# Mutating a nanobody against a LysR family protein

Target, a regulatory helix-turn-helix LysR family protein from Sphingomonadaceae (possibly one domain of it): MIPTDSAAPKSRRSNADYRWTRAKILTFLHALARTTSVAAAARHVGMSRQSAYRLRARLGKEFADVWDEGLRLGAARKVTVSMQGDRRGAR

Starting nanobody (VHH): QLQLVESGGGLVQAGGSMRLSCAASGSSSDFYQGWHRQAPGKQRELVAAIIRDFPIQDDSVKGRFTISRDNTKNTVYLQMNSLKVEDTAVYYCARRRRSNSEPLYWGQGTQVTVSS

Here is the predicted structure of the unmutated complex.
Amino acid sequence: MIPTDSAAPKSRRSNADYRWTRAKILTFLHALARTTSVAAAARHVGMSRQSAYRLRARLGKEFADVWDEGLRLGAARKVTVSMQGDRRGAR
Amino acid sequence: QLQLVESGGGLVQAGGSMRLSCAASGSSSDFYQGWHRQAPGKQRELVAAIIRDFPIQDDSVKGRFTISRDNTKNTVYLQMNSLKVEDTAVYYCARRRRSNSEPLYWGQGTQVTVSS
């Protein structure tokens, strides 16, 4: 009889950890708005950039609009602060 | 015309709780409904938002702040628990009607001061 299961199930994450759970999606969207980087935001929740783009494709336009709003918030914050502080930085 | 009125701010002791409210006139279905804050000497930053039907929140307030809305009152709430001195800021509500490039509509802001 072979007793041991030496597979690393102790270090293995649940199925939710390998999938885009609601909690991961929410945290990802905030990180996207903060960093404006899909790769960095995906890494923040333990997912790959490629996986994030597959999620975007799978969830369709409604989610894509939310994703794009996240990016817009990040971009607008950076531009607003710059324009407020220095007219020489205006293009 | 969309007008946003914040209320609920004030002075609160660290560890305490406070609820901010943002009532809007003339709007029934906004794409973006959010709370932002600006502490002295810092840039305005996102605290929490509901984008379409997806609530998001900054990691620094995760588990402590909760955004919610009551569409029958056209009001968005920010429940703040376990407040810290670093949460001291002017809190602004913001809305965007459509997902296009229209600018955010901002409220006047309400001061939240957390004393130790």
């Amino acid at each position: 009889m072979i007793p041991t299961d030496s597979a690393a199930p102790k270090s293995r994450r649940s199925n939710a950890d390998y999938r885009w759970t609601r909690a991961k999606i929410l945290t990802f969207l905030h990180a996207l708005a903060r960093t404006t980087s899909v790769a960095a935001a995906a890494r923040h929740v333990g997912m790959s950039r490629q996986s994030a783009y597959r999620l975007r494709a799978r969830l369709g336009k409604e989610f894509a609009d939310v994703w794009d709003e996240g990016l817009r918030l990040g971009a607008a914050r950076k531009v607003t602060v710059s324009m407020q502080g220095d007219r020489r930085g205006a293009r | 015309q969309l007008q946003l009125v914040e209320s609920g701010g004030g002075l609160v002791q660290a560890g305490g709780s406070m609820r901010l409210s943002c009532a809007a006139s003339g709007s029934s279905s906004d794409f973006y409904q959010g709370w932002h804050r600006q502490a002295p000497g810092k840039q305005r930053e996102l605290v929490a938002a509901i984008i379409r039907d997806f609530p998001i929140q900054d990691d620094s307030v995760k588990g402590r702040f909760t955004i919610s809305r009551d569409n029958t009152k056209n009001t968005v709430y920010l429940q703040m628990n376990s407040l810290k001195v670093e949460d001291t800021a002017v809190y602004y509500c913001a809305r965007r009607r459509r997902s296009n490039s229209e600018p955010l509509y901002w409220g006047q802001g309400t001061q939240v001061t957390v004393s130790s």

The site lies on the target's helices. The binder's CDR2 loop covers a largely hydrophobic patch around target L26, L29 and V66, bordered by H30. CDR1 and CDR3 meet a more charged stretch, including target D65, E69 and R72, next to L73.

All structures and outcomes here are computed, and none has been measured. Residues are numbered sequentially along each chain, without an antibody numbering scheme. Every mutation is in the binder, and each mutant is compared with the template, the best design so far.

## 1. F54V + Q57D

Problem: In CDR2, F54 rests against target I25, L26, L29, F63 and V66, while Q57 grazes target H30. What happens with a smaller hydrophobe at 54 and an acid at 57?

Solution: The mutant ranks about level with the template and is not kept. V54 still meets target L26, L29 and V66, and D57 hydrogen-bonds to target H30. The pose shifts, and binder R52 moves its salt bridge from target D65 to E62. Gains and losses may cancel.

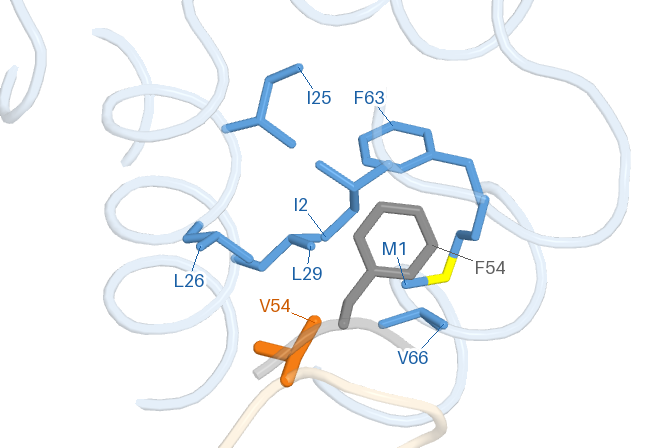
F54V, with the old side chain gray, the new one orange and target residues, including L26, L29 and V66, blue. The close-ups each come from a single predicted structure, whose polar contacts are dashed; the text counts only contacts that most of the models share.

## 2. R96I + S99N

Problem: In CDR3, R96 forms a salt bridge with target E69 but lies near the positive target R72. Binder S99 touches target D65 and has a backbone hydrogen bond with R72. How do isoleucine and asparagine compare?

Solution: They rank far lower, and the binder cannot be placed reliably. Losing the salt bridge may cost more than relieving the repulsion gains, though S99N could also be responsible.

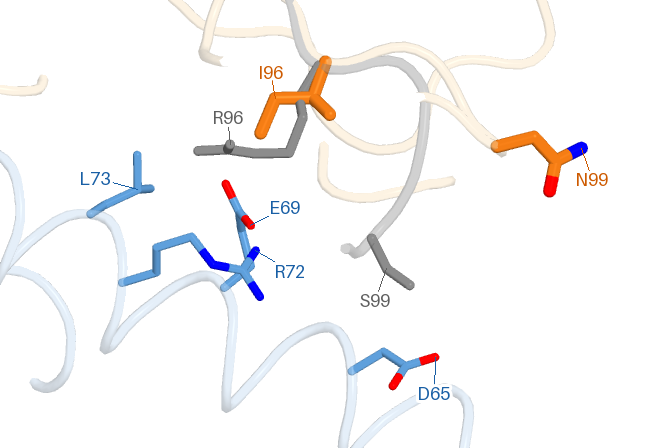
R96I + S99N laid onto the template's pose, near target D65, E69 and R72.

## 3. F31W + L104I

Problem: F31 in CDR1 lies across target D65, V66 and E69, and L104 in CDR3 just reaches target L73. What follows from enlarging the ring and moving the leucine's branch point?

Solution: The modelled interface deteriorates sharply, leaving no dependable pose. Tryptophan may be too bulky against this helix, but its effect is not separated from that of L104I.

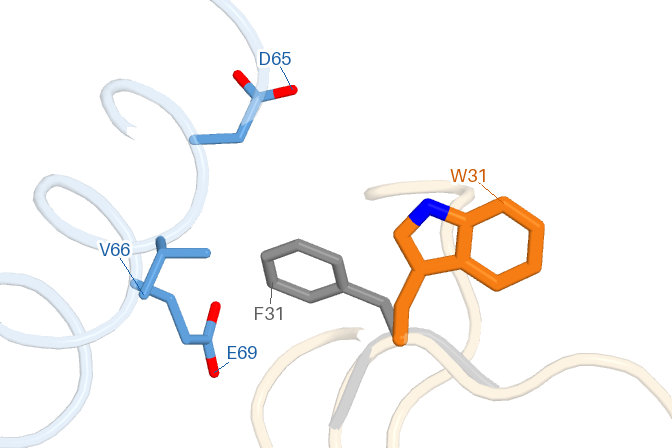
F31W laid onto the template's pose, beside target D65, V66 and E69.

## 4. D58K

Problem: D58 in CDR2 leans on target H30 and hydrogen-bonds to it. What does reversing its charge do?

Solution: The modelled interaction gets weaker, and the binder's placement becomes uncertain. Aspartate can accept a hydrogen bond from histidine, whereas charged lysine cannot, which plausibly explains the loss.

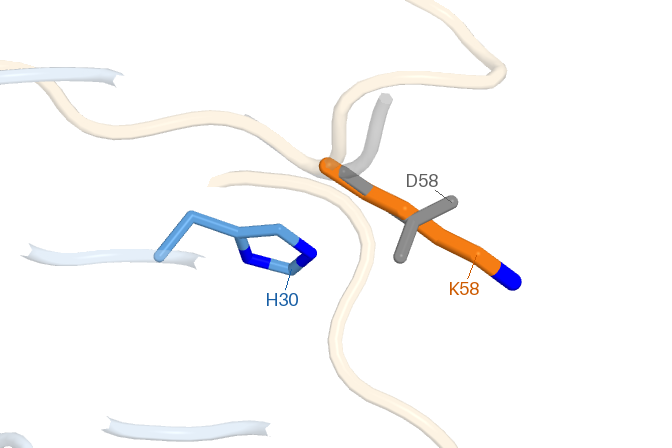
D58K laid onto the template's pose, next to target H30.

## 5. D58Y + R96Y

Problem: Binder D58 pairs with target H30, and binder R96 with target E69. How does the design fare with tyrosine at both positions?

Solution: It ranks lower, with too uncertain a pose to assign contacts. Tyrosine can form hydrogen bonds but carries no charge, so it may be a poor substitute in either pairing.

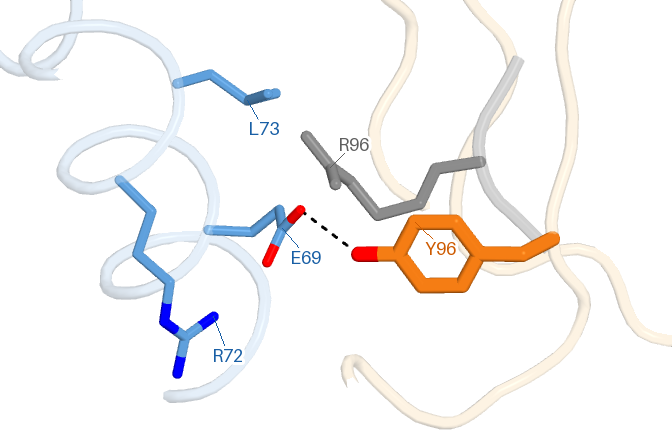
R96Y with target E69, R72 and L73.

## 6. Q57Y

Problem: Q57 in CDR2 makes only glancing contact with target H30. What does an aromatic residue do here?

Solution: The modelled interface improves, and Q57Y enters the template. In a shifted pose, Y57 has a backbone hydrogen bond with target H30, which framework K62 now also touches. Some contacts go, including the salt bridge from binder R52 to target D65. Since the new bond involves backbone, tyrosine may help by changing how the loop sits.

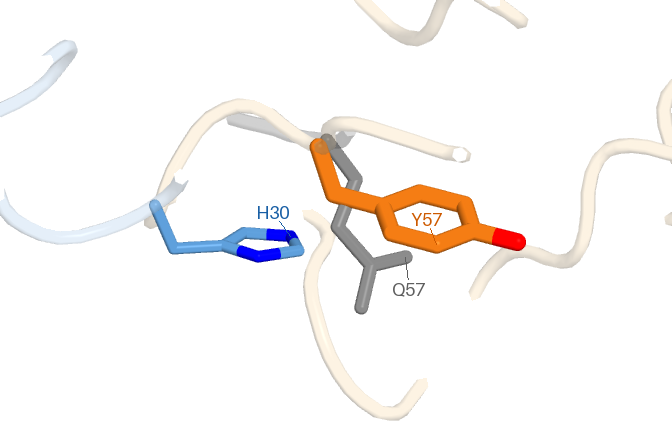
Q57Y beside target H30, with the old binder laid onto the new pose.

## 7. R52K + N100D

Problem: R52 in CDR2 now lies against target E62 and V66, while N100 in CDR3 brushes target R72. What comes of a shorter base at 52 and an acid at 100?

Solution: The modelled interaction gets much weaker. K52 keeps target V66 but loses E62, and D100 still only brushes target R72. Framework D59 gains contact with target R34. Lysine may lack the reach of arginine's broad tip, although either mutation could account for the drop.

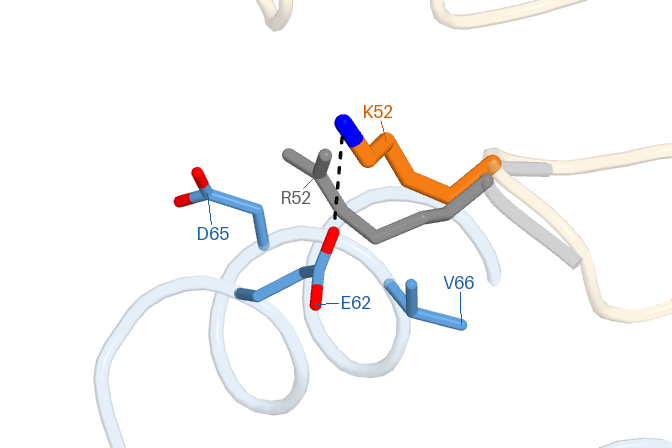
R52K with target E62, D65 and V66.

## 8. Y32T + F54V

Problem: Y32 in CDR1 covers target E69 and L73, and binder F54 covers target I25, L26, L29 and V66. What if both rings become small, branched side chains?

Solution: This mutant ranks lower. T32 keeps its neighbours and adds a hydrogen bond to target E69, but V54 only skims the hydrophobic patch. As the pose shifts, binder F31 loses target V66 and binder I56 loses target L29. Looser packing probably outweighs the contacts gained.

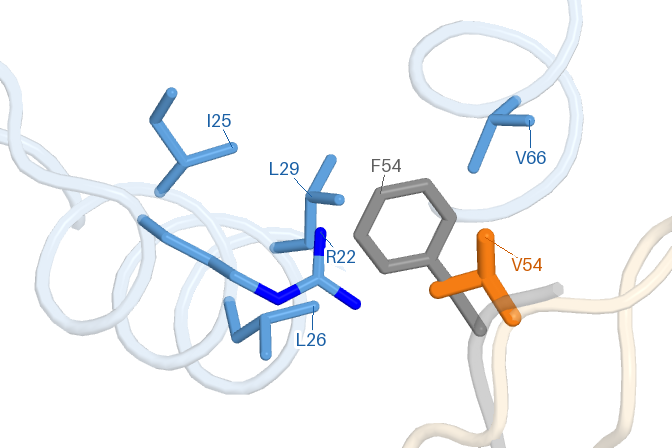
F54V with target I25, L26, L29 and V66.

## 9. I56Y

Problem: I56 in CDR2 sits against target L29 and H30. How does the longer tyrosine fare?

Solution: The modelled interface deteriorates. Y56 contacts target H30 and A33 and hydrogen-bonds to R77, but it leaves L29, and binder F54 loses target I25. With phenylalanine at 54, the added ring may compromise the loop's fit on the hydrophobic patch.

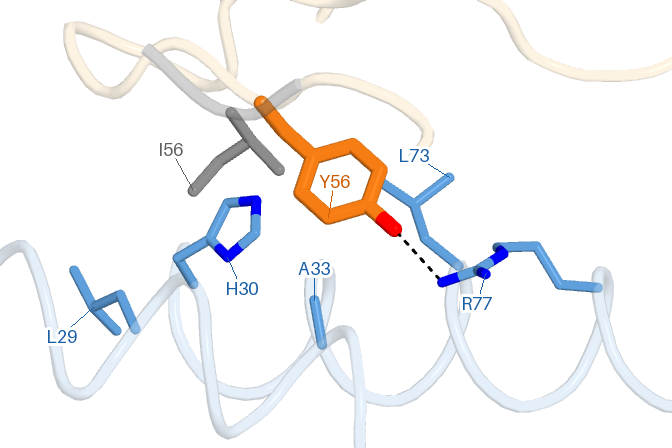
I56Y among target L29, H30, A33, L73 and R77.

## 10. N100S

Problem: N100 in CDR3 is in marginal contact with target R72. What is the effect of shortening it to serine?

Solution: The mutant ranks far below the template. S100 has no consistent contact with the target, but so small a loss does not explain so large a drop. An effect on CDR3's shape is possible.

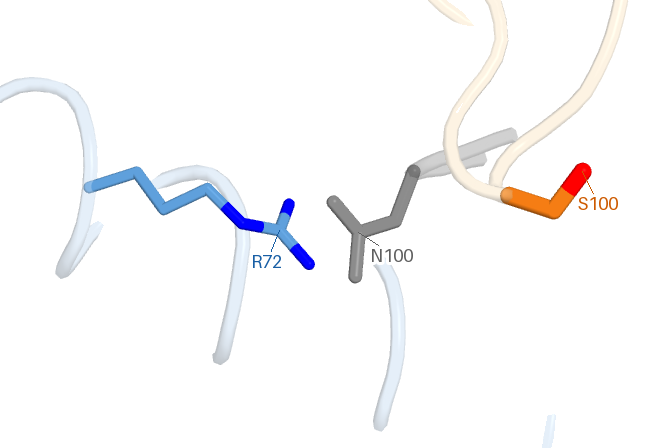
N100S and target R72.

## 11. Y32F + I56T

Problem: Binder Y32 meets target E69 and L73, and binder I56 meets target L29 and H30. What happens when 32 loses a hydroxyl and 56 gains one?

Solution: The modelled interaction becomes far weaker, and no trustworthy pose emerges. Threonine may be too small and polar beside target L29, or the tyrosine hydroxyl may matter near target E69.

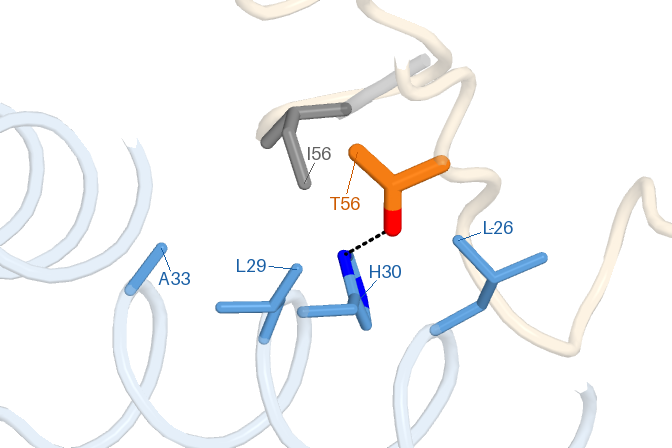
I56T with target L26, L29, H30 and A33.

## 12. F31V + I56V

Problem: Binder F31 spans target D65, V66 and E69, while binder I56 touches target L29 and H30. What does valine at both positions do?

Solution: The modelled interface deteriorates greatly, and the binding geometry is unresolved. Both positions stay hydrophobic, which suggests that size or shape matters at one or both.

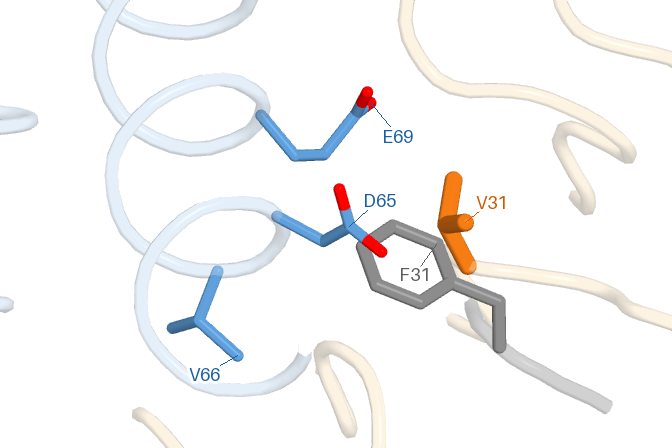
F31V with target D65, V66 and E69.

## 13. Y32L + I56A

Problem: Leucine replaces the binder's ring on target E69 and L73, and alanine replaces its isoleucine on target L29 and H30. Where does this pair rank?

Solution: It ranks much lower, without a reliable pose. Lost packing surface is a likely cause. However, each mutant that shrinks position 56 also alters CDR1, so the cause cannot be pinned to either place.

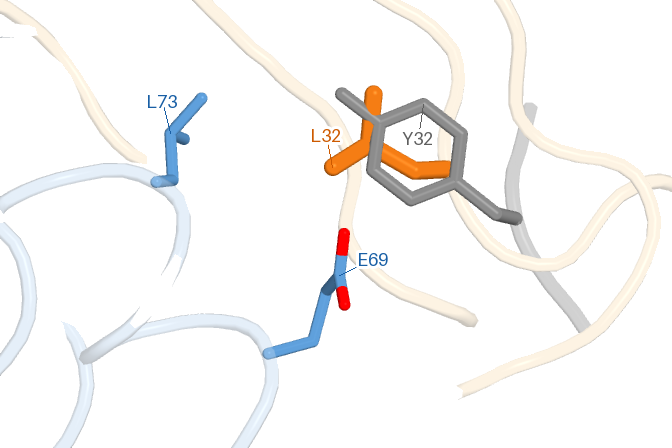
Y32L with target E69 and L73.

## 14. F54V + I56Y

Problem: Binder F54 contacts target I25, L26, L29 and V66, and binder I56 contacts target L29 and H30. What results from shrinking the first while enlarging the second?

Solution: The modelled interaction gets stronger, and both mutations join Q57Y in the template. V54 lightly touches a wide area, including target L26, L29 and V66, while Y56 lies against target H30, A33 and L73. Binder I51 also gains target L73, though binder K62 leaves target H30.

I56Y alone ranks lower on the same template, so its value depends on position 54. Valine may give the loop room to settle toward target L73.

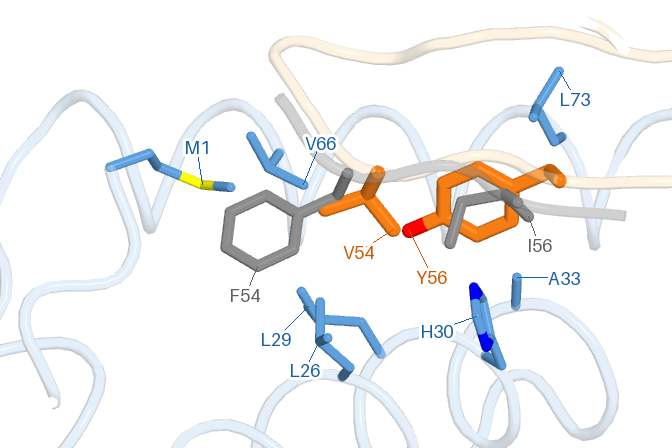
F54V + I56Y with target L26, L29, H30, A33, V66 and L73.

## 15. S99P + P103G

Problem: In CDR3, S99 touches target D65, and P103 has no lasting contact with the target. What does adding one proline and removing another do?

Solution: The mutant ranks higher and becomes the template. P99 still touches target D65, G103 has no steady partner, and framework Q43 gains target T80. These contacts explain little. Stiffening one part of the loop and freeing another may suit its bound shape, but neither mutation is tested alone.

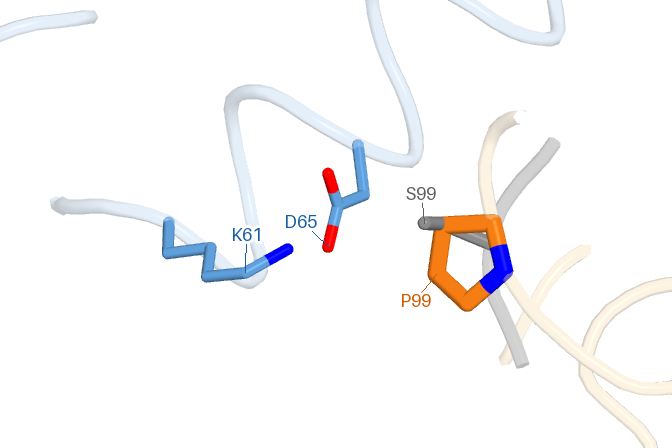
S99P with target K61 and D65.

## 16. P55Y + N100A

Problem: P55 in CDR2 now has a backbone hydrogen bond with target H30, and binder N100 skims target D65, D68 and R72. How do tyrosine and alanine fare in their places?

Solution: The modelled interface deteriorates markedly, so the template stays. Y55 keeps the backbone bond, and A100 grazes only target R72. The pose shifts, and binder I51 and Y56 both lose target L73. Proline may brace CDR2, although every mutant that replaces N100 ranks far lower, so N100A could be enough.

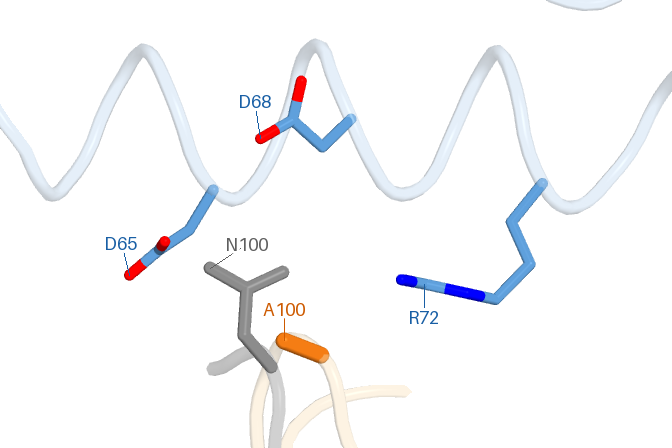
N100A with target D65, D68 and R72.

## The resulting design

The best design carries F54V + I56Y + Q57Y + S99P + P103G. It ranks far higher than the start, and its interface is predicted with confidence.

Final sequence: QLQLVESGGGLVQAGGSMRLSCAASGSSSDFYQGWHRQAPGKQRELVAAIIRDVPYYDDSVKGRFTISRDNTKNTVYLQMNSLKVEDTAVYYCARRRRPNSEGLYWGQGTQVTVSS

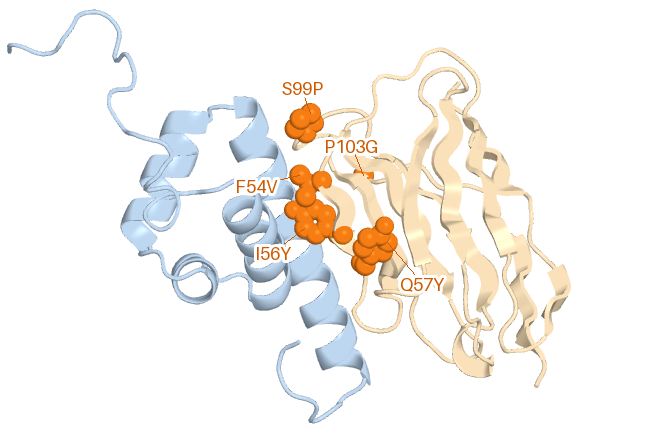
The whole final complex, with the target pale blue, the binder pale orange and side chains that differ from the start as orange spheres.

## What does this target want from a binder?

The predictions favor a CDR2 that fits the hydrophobic surface as a unit. A small V54 covers target L26, L29 and V66, an aromatic Y56 meets target H30, A33 and L73, and binder I51 adds packing on target V66 and L73. Tyrosine is favored at binder position 57, perhaps for loop placement, and binder P55 has a backbone hydrogen bond with target H30.

Along the acidic stretch, the favored design lays the aromatic F31 and Y32 against the helix. Its R52 and R96 form salt bridges with target D65 and E69, respectively, and elsewhere framework D59 pairs with target R34. In CDR3, the predictions favor P99 together with G103, and keeping N100 despite its faint contacts.

They disfavor lysine at binder position 58, tyrosine at 56 while F54 remains, and the combinations that alter the CDR1 rings, shrink position 56 or replace R52 or R96. An added hydrogen bond does not ensure a higher rank, and neighbouring side chains are best chosen together.